Biochemist: A methionine sits in a loop of the target, a hydrogenase maturation protease from Paenibacillaceae, with an 84-residue minibinder modelled against it.

The target sequence is MAHDILILGLGNALHGDDGFGPRIIAELQQTFQFDPKVRLVDGGIMGLSILPLIEEAKAVVVVDTVVLDKEPGTLYKFPISAIESDGEAPMNLHEMGIVEVVQILRGEGKEVPGTVIGIEPHSIIPWTTTFSPVIEEKVPEAMDMVMKEVQELGGEHSCMKLV

The binder starts as MRIWEVSIRGSPDAVLIADGNRLTIIYRGIRLRFRRPPSPRRRSREEEDRVAEALYEFGRQVLLELLRARGYSEAEVTIRLVRR

How do they meet?

Structural biologist: That residue, the target's Met91, lies against the binder's helix and fourth strand. The strand follows the target's loop past Glu88 and Ala89, while the helix reaches target helices bearing Leu51, Glu55, Ile104 and Glu108. These structures and the effects on binding are computed, not measured, so they may be mistaken. Each mutant is compared with the parent, the best design up to that point.

Biochemist: What does R33H+V62I do to the binder?

Structural biologist: It is predicted to diminish binding sharply. In the parent, Arg33 on the fourth strand hydrogen-bonds to the backbone of the target's Asp86 and pairs backbone to backbone with Ala89. The binder's helical Val62 rests on the target's Leu93 and Met96. Histidine may lack the reach, or isoleucine may crowd the helix, but the mutant has no reliable pose and the swaps cannot be separated.

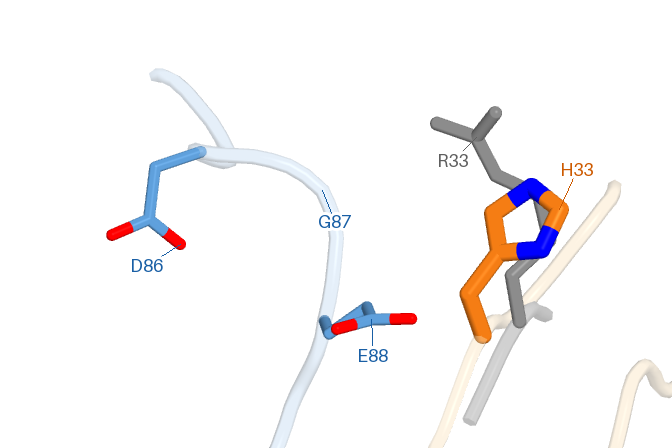
R33H beside the target's Asp86, Gly87 and Glu88, with the old side chain gray, the new one orange and target residues blue. Throughout, dashed lines are the polar contacts of just the one model drawn; the text goes by what most predictions agree on, which may be fewer bonds.

Biochemist: And R35Y, on the same strand?

Structural biologist: That mutant is predicted to bind far more weakly. The binder's Arg35 lies along the target's Glu88 and forms a salt bridge with it. Tyrosine cannot supply the positive charge, which may be why no convincing complex emerges.

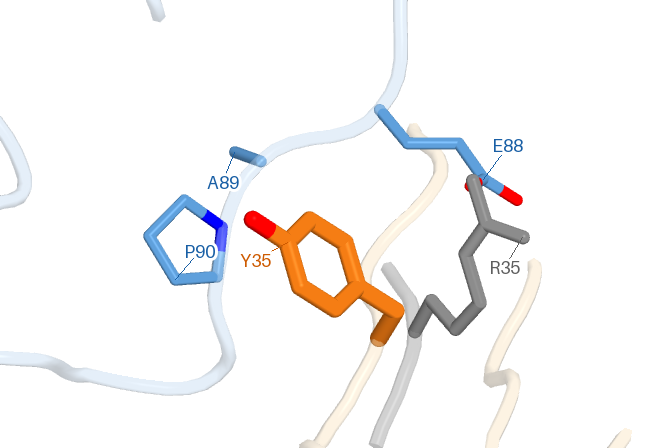
R35Y with the target's Glu88, Ala89 and Pro90.

Biochemist: How about R36L+F58L?

Structural biologist: The pair is computed to be very unfavorable. Arg36, in a binder loop, only grazes the target's Met91, whereas the helical Phe58 covers Met91 and Asn92. Leucine would offer less surface than the ring, but with two swaps and an uncertain pose, that explanation is tentative.

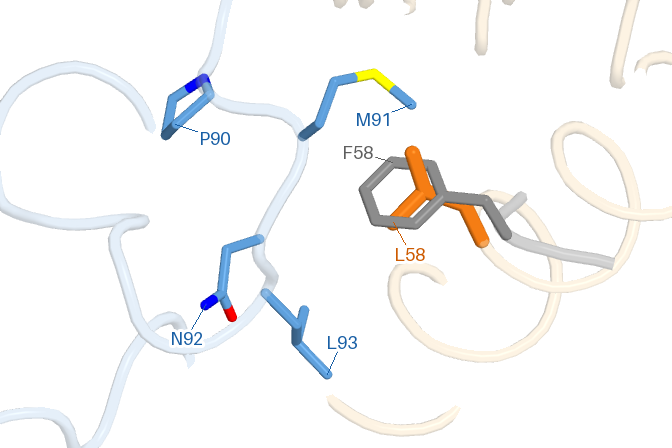
F58L with the target's Pro90, Met91, Asn92 and Leu93.

Biochemist: What happens with L32R+E65Q?

Structural biologist: Together they are predicted to diminish binding greatly, and the binder's placement becomes doubtful. Its strand residue Leu32 normally sits against the target's Gln103 and Ile104, and its helical Glu65 touches the target's Leu93. Putting a charge against isoleucine is plausibly costly, though the glutamine could contribute too.

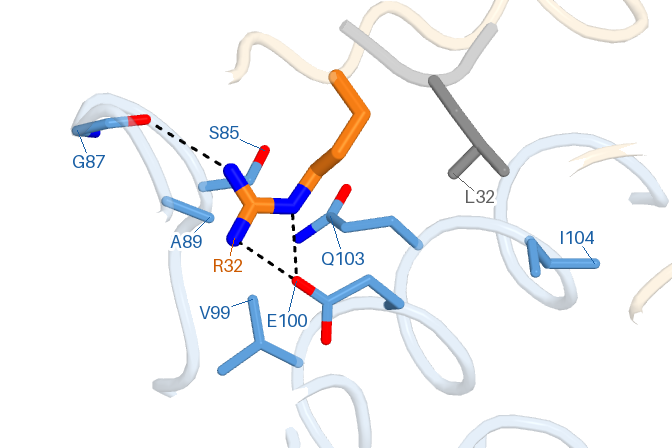
L32R among target residues including Glu100, Gln103 and Ile104.

Biochemist: Back at binder position 35, what about R35H?

Structural biologist: Histidine is also computed to be strongly unfavorable, with no dependable pose. It is shorter than arginine and mostly uncharged at neutral pH. Taken with the tyrosine result, this suggests that the target's Glu88 needs a long, positive partner here.

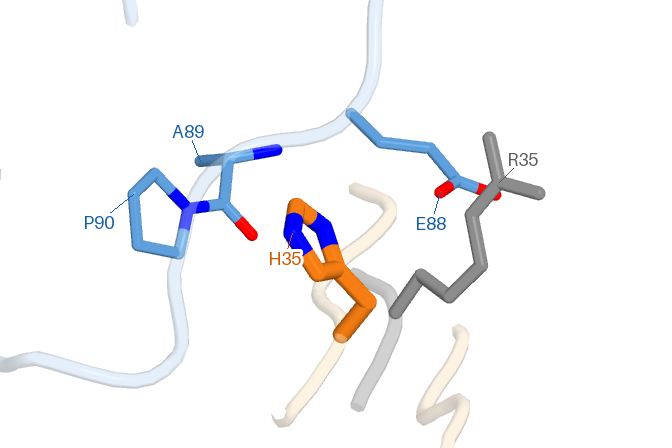
R35H near the target's Glu88, Ala89 and Pro90.

Biochemist: And its neighbor, with F34I?

Structural biologist: This mutant is predicted to bind more weakly. The binder's Phe34 fits against the target's Ala89, Met91 and Met96, and methionine sulfur often sits well beside an aromatic ring. The smaller, branched isoleucine may fill that space poorly, although its position is too uncertain to tell.

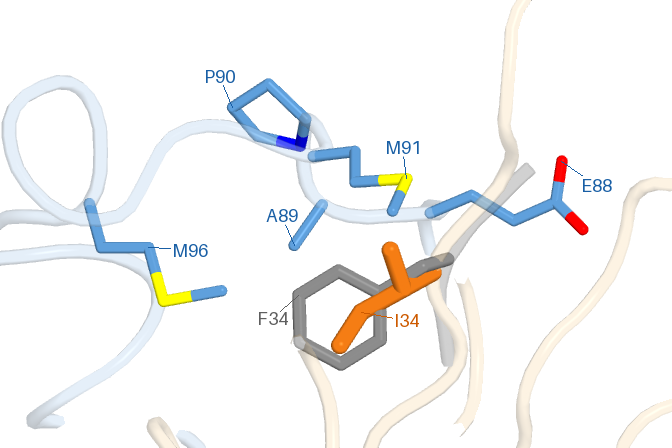
F34I with target residues including Ala89, Met91 and Met96.

Biochemist: What comes of S11A+L55A?

Structural biologist: That combination is predicted to boost binding, and it becomes the parent. Binder position 11, on the second strand, makes no lasting target contact with either side chain. On the binder's helix, Ala55 still touches the target's Met91, as leucine did.

Elsewhere, the binder's Arg22 and Arg33 now lie against the target's Glu88, and Arg35 gains a backbone hydrogen bond to Ala89. The binder's Phe34 loses the target's Met91, and its Glu65 loses Leu93. Less bulk may let the target loop settle differently, but neither swap can take the credit alone.

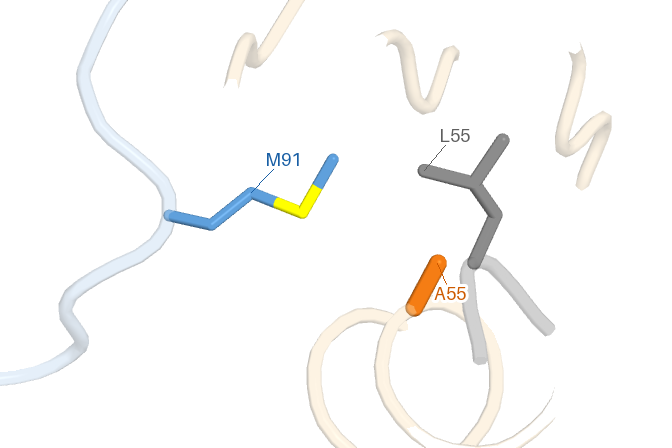
L55A next to the target's Met91.

Biochemist: What about R68H, on the helix?

Structural biologist: Predicted binding is essentially unchanged. Neither arginine nor histidine keeps a contact with the target from there, so the parent stays as it is.

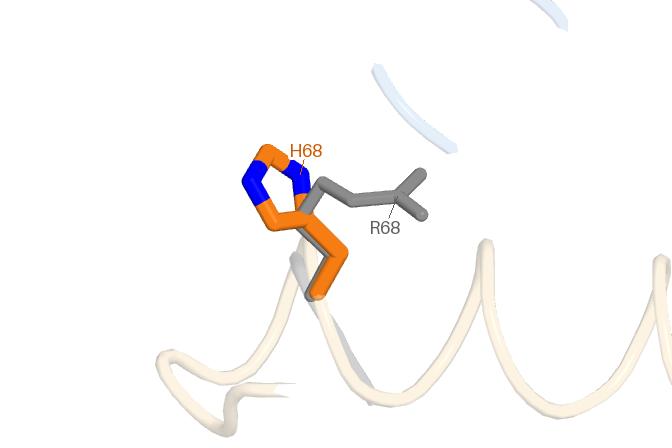
R68H, with no target residue near enough to draw.

Biochemist: And G29N, in the loop before the fourth strand?

Structural biologist: It is computed to be favorable and is carried forward. The binder's glycine makes no consistent contact, while asparagine reaches the target's Gly107, where the lack of a side chain presumably leaves room. The binder's Ile30 also picks up the target's Glu108. The added packing seems to outweigh two losses: binder Arg31's backbone hydrogen bond to target Gln103, and binder Ala69's contact with target Leu51.

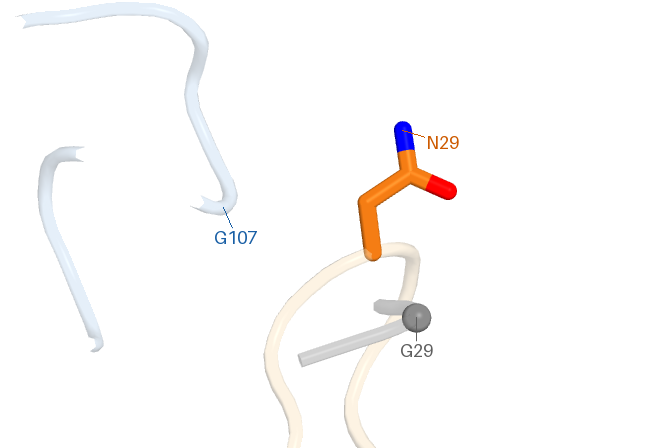
G29N beside the target's Gly107.

Biochemist: How does R70H fare?

Structural biologist: It is predicted to diminish binding severely. From the binder's helix, Arg70 forms salt bridges with the target's Glu55 and Glu108 and rests against the latter, despite the like charge of target Lys110 nearby. Histidine probably cannot span both acids, and the mutant finds no trustworthy pose.

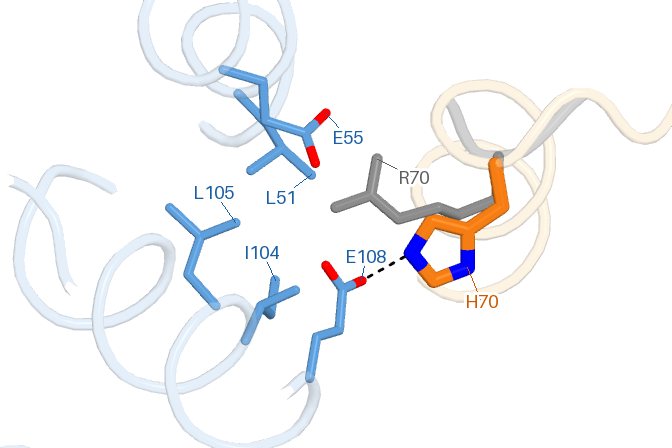
R70H with target residues including Glu55, Ile104 and Glu108.

Biochemist: And one residue earlier, A69L?

Structural biologist: The mutant is predicted to bind more tightly, making it the new parent. The binder's alanine only brushes the target's Leu51, but leucine extends to Leu48, Leu51 and Pro52. It appears to fill a hydrophobic patch that a methyl group leaves mostly uncovered.

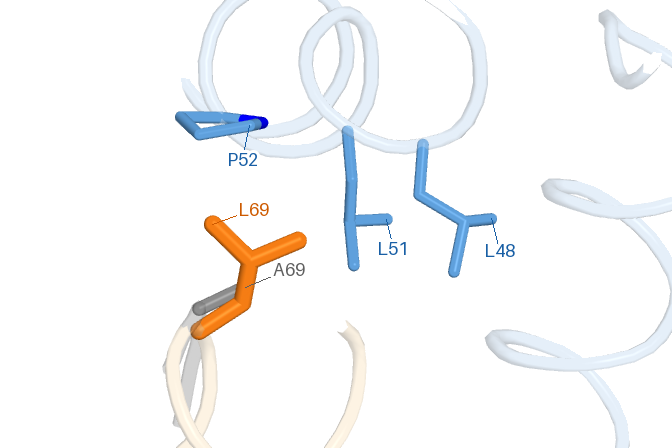
A69L with the target's Leu48, Leu51 and Pro52.

Biochemist: What does V15L do?

Structural biologist: It is computed to be about neutral and is not kept. This position on the binder's second strand has no persistent target contact as either valine or leucine.

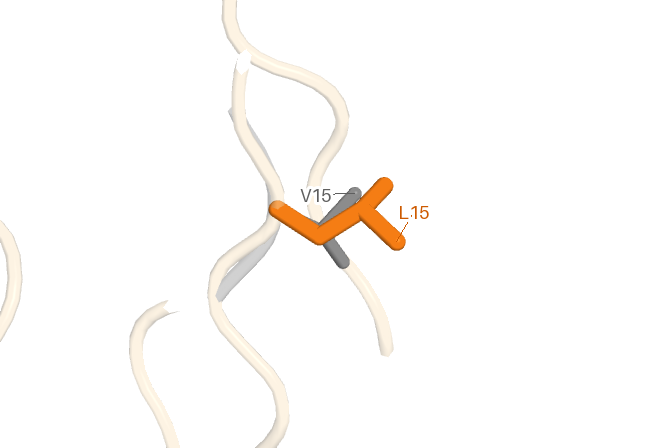
V15L, with no target residue close enough to show.

Biochemist: And L23M+R36F?

Structural biologist: That pair is predicted to diminish binding. In this parent, Leu23 on the third strand and Arg36 in the loop both touch the target's Met91, and so do their replacements. The binder's Phe34 gains the target's Glu100, while its Val62 loses the target's Leu93. Those small shifts do not clearly explain the decline or single out either swap.

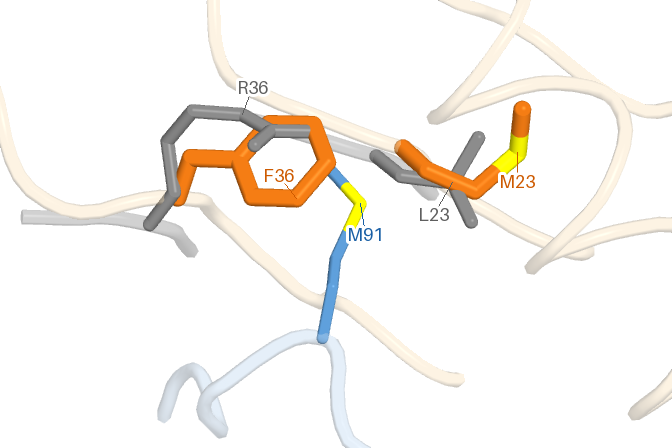
L23M+R36F around the target's Met91.

Biochemist: What about E65Y+R70K, both on the helix?

Structural biologist: Much weaker binding is predicted. The binder's Glu65 by now touches the target's Leu48, and tyrosine keeps that contact while adding a hydrogen bond to Ser49. The binder's Lys70 retains both salt bridges, to target Glu55 and Glu108, but no longer lies against Glu108. Binder Gln61 also loses target Leu93. Arginine's broad, flat end may matter beyond its charge, which would fit the histidine result, but the tyrosine could equally be responsible.

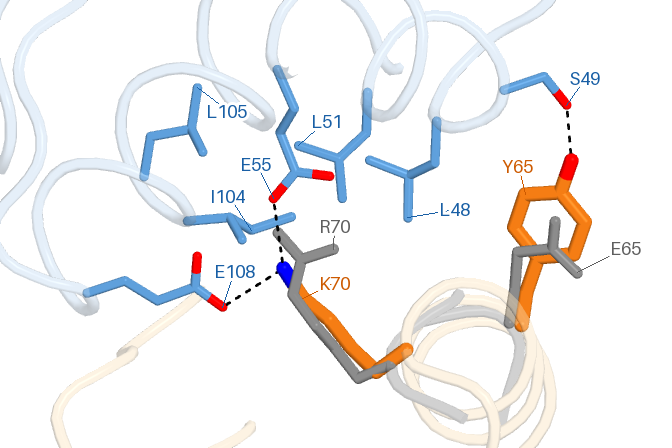
E65Y+R70K with target residues including Leu48, Ser49, Glu55 and Glu108.

Biochemist: How does F58R turn out?

Structural biologist: It is computed to be highly unfavorable. The parent's Phe58 spans the target's Met91, Asn92 and Leu93, and arginine keeps only Leu93. The binder's Gln61 loses that same leucine, though its Arg70 gains the target's Leu51. This largely nonpolar stretch seems to prefer a broad ring, consistent with the earlier mutant containing F58L.

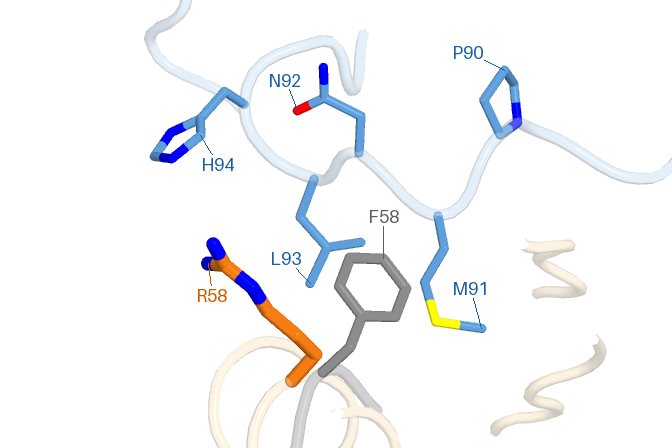
F58R with target residues including Met91, Asn92 and Leu93.

Biochemist: And F34W?

Structural biologist: Tryptophan is predicted to diminish binding steeply. It keeps phenylalanine's contacts with the target's Ala89 and Met96, adds Pro90 and Glu100, and hydrogen-bonds to Glu100. The binder's Arg35 gains a salt bridge to target Asp86 and a backbone hydrogen bond to Gly87, and binder Phe58 reaches target Met96.

However, the binder's Arg22 loses both its salt bridge and its packing with the target's Glu88, and Arg33 loses its packing there too. The larger ring may push the target loop out of place. Since isoleucine is also computed to be unfavorable, the space seems sized for phenylalanine.

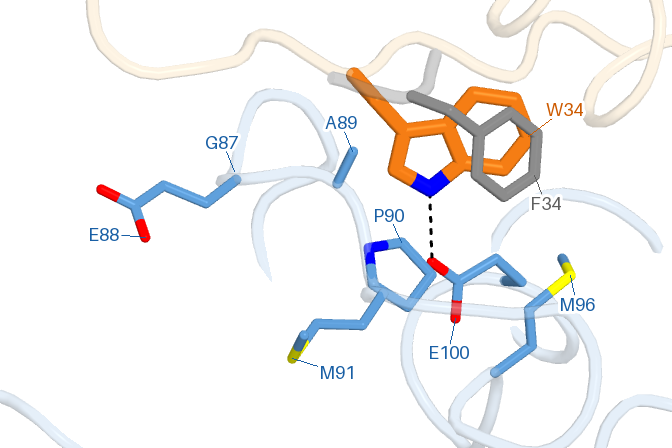
F34W with target residues including Ala89, Pro90, Met96 and Glu100.

Biochemist: Which design is best overall?

Structural biologist: The one carrying S11A+G29N+L55A+A69L. It is predicted to bind far more tightly than the starting design, and its interface is modelled with confidence.

Its sequence is MRIWEVSIRGAPDAVLIADGNRLTIIYRNIRLRFRRPPSPRRRSREEEDRVAEAAYEFGRQVLLELLRLRGYSEAEVTIRLVRR

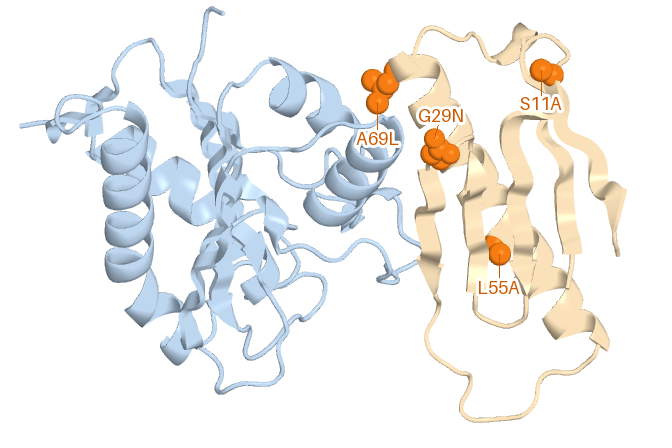
The whole final complex, with the target pale blue, the binder pale orange and side chains that differ from the start as orange spheres.

Biochemist: So what does this target want from a binder?

Structural biologist: The predictions favor long, positive side chains at its acids: binder Arg22, Arg33 and Arg35 around target Glu88, and binder Arg70 between target Glu55 and Glu108. They also favor a strand that pairs with the backbone of the target's Ala89.

Nonpolar packing supplies much of the rest. The favored binder has Phe34 against target Ala89 and Met96, Phe58 across target Met91 to Leu93, and Leu69 on target Leu48, Leu51 and Pro52. Its Ile30, Leu32 and Leu66 cover the target's Ile104, and its Asn29 meets the target's Gly107. Alanine suffices at binder position 55, though it appears only together with S11A.

The predictions argue against trading the binder's Arg35 or Arg70 for ring side chains, putting a charge at position 58, or making Phe34 smaller or larger. Extra hydrogen bonds offer no assurance of tighter predicted binding, especially when the grip on the target's Glu88 loosens in exchange.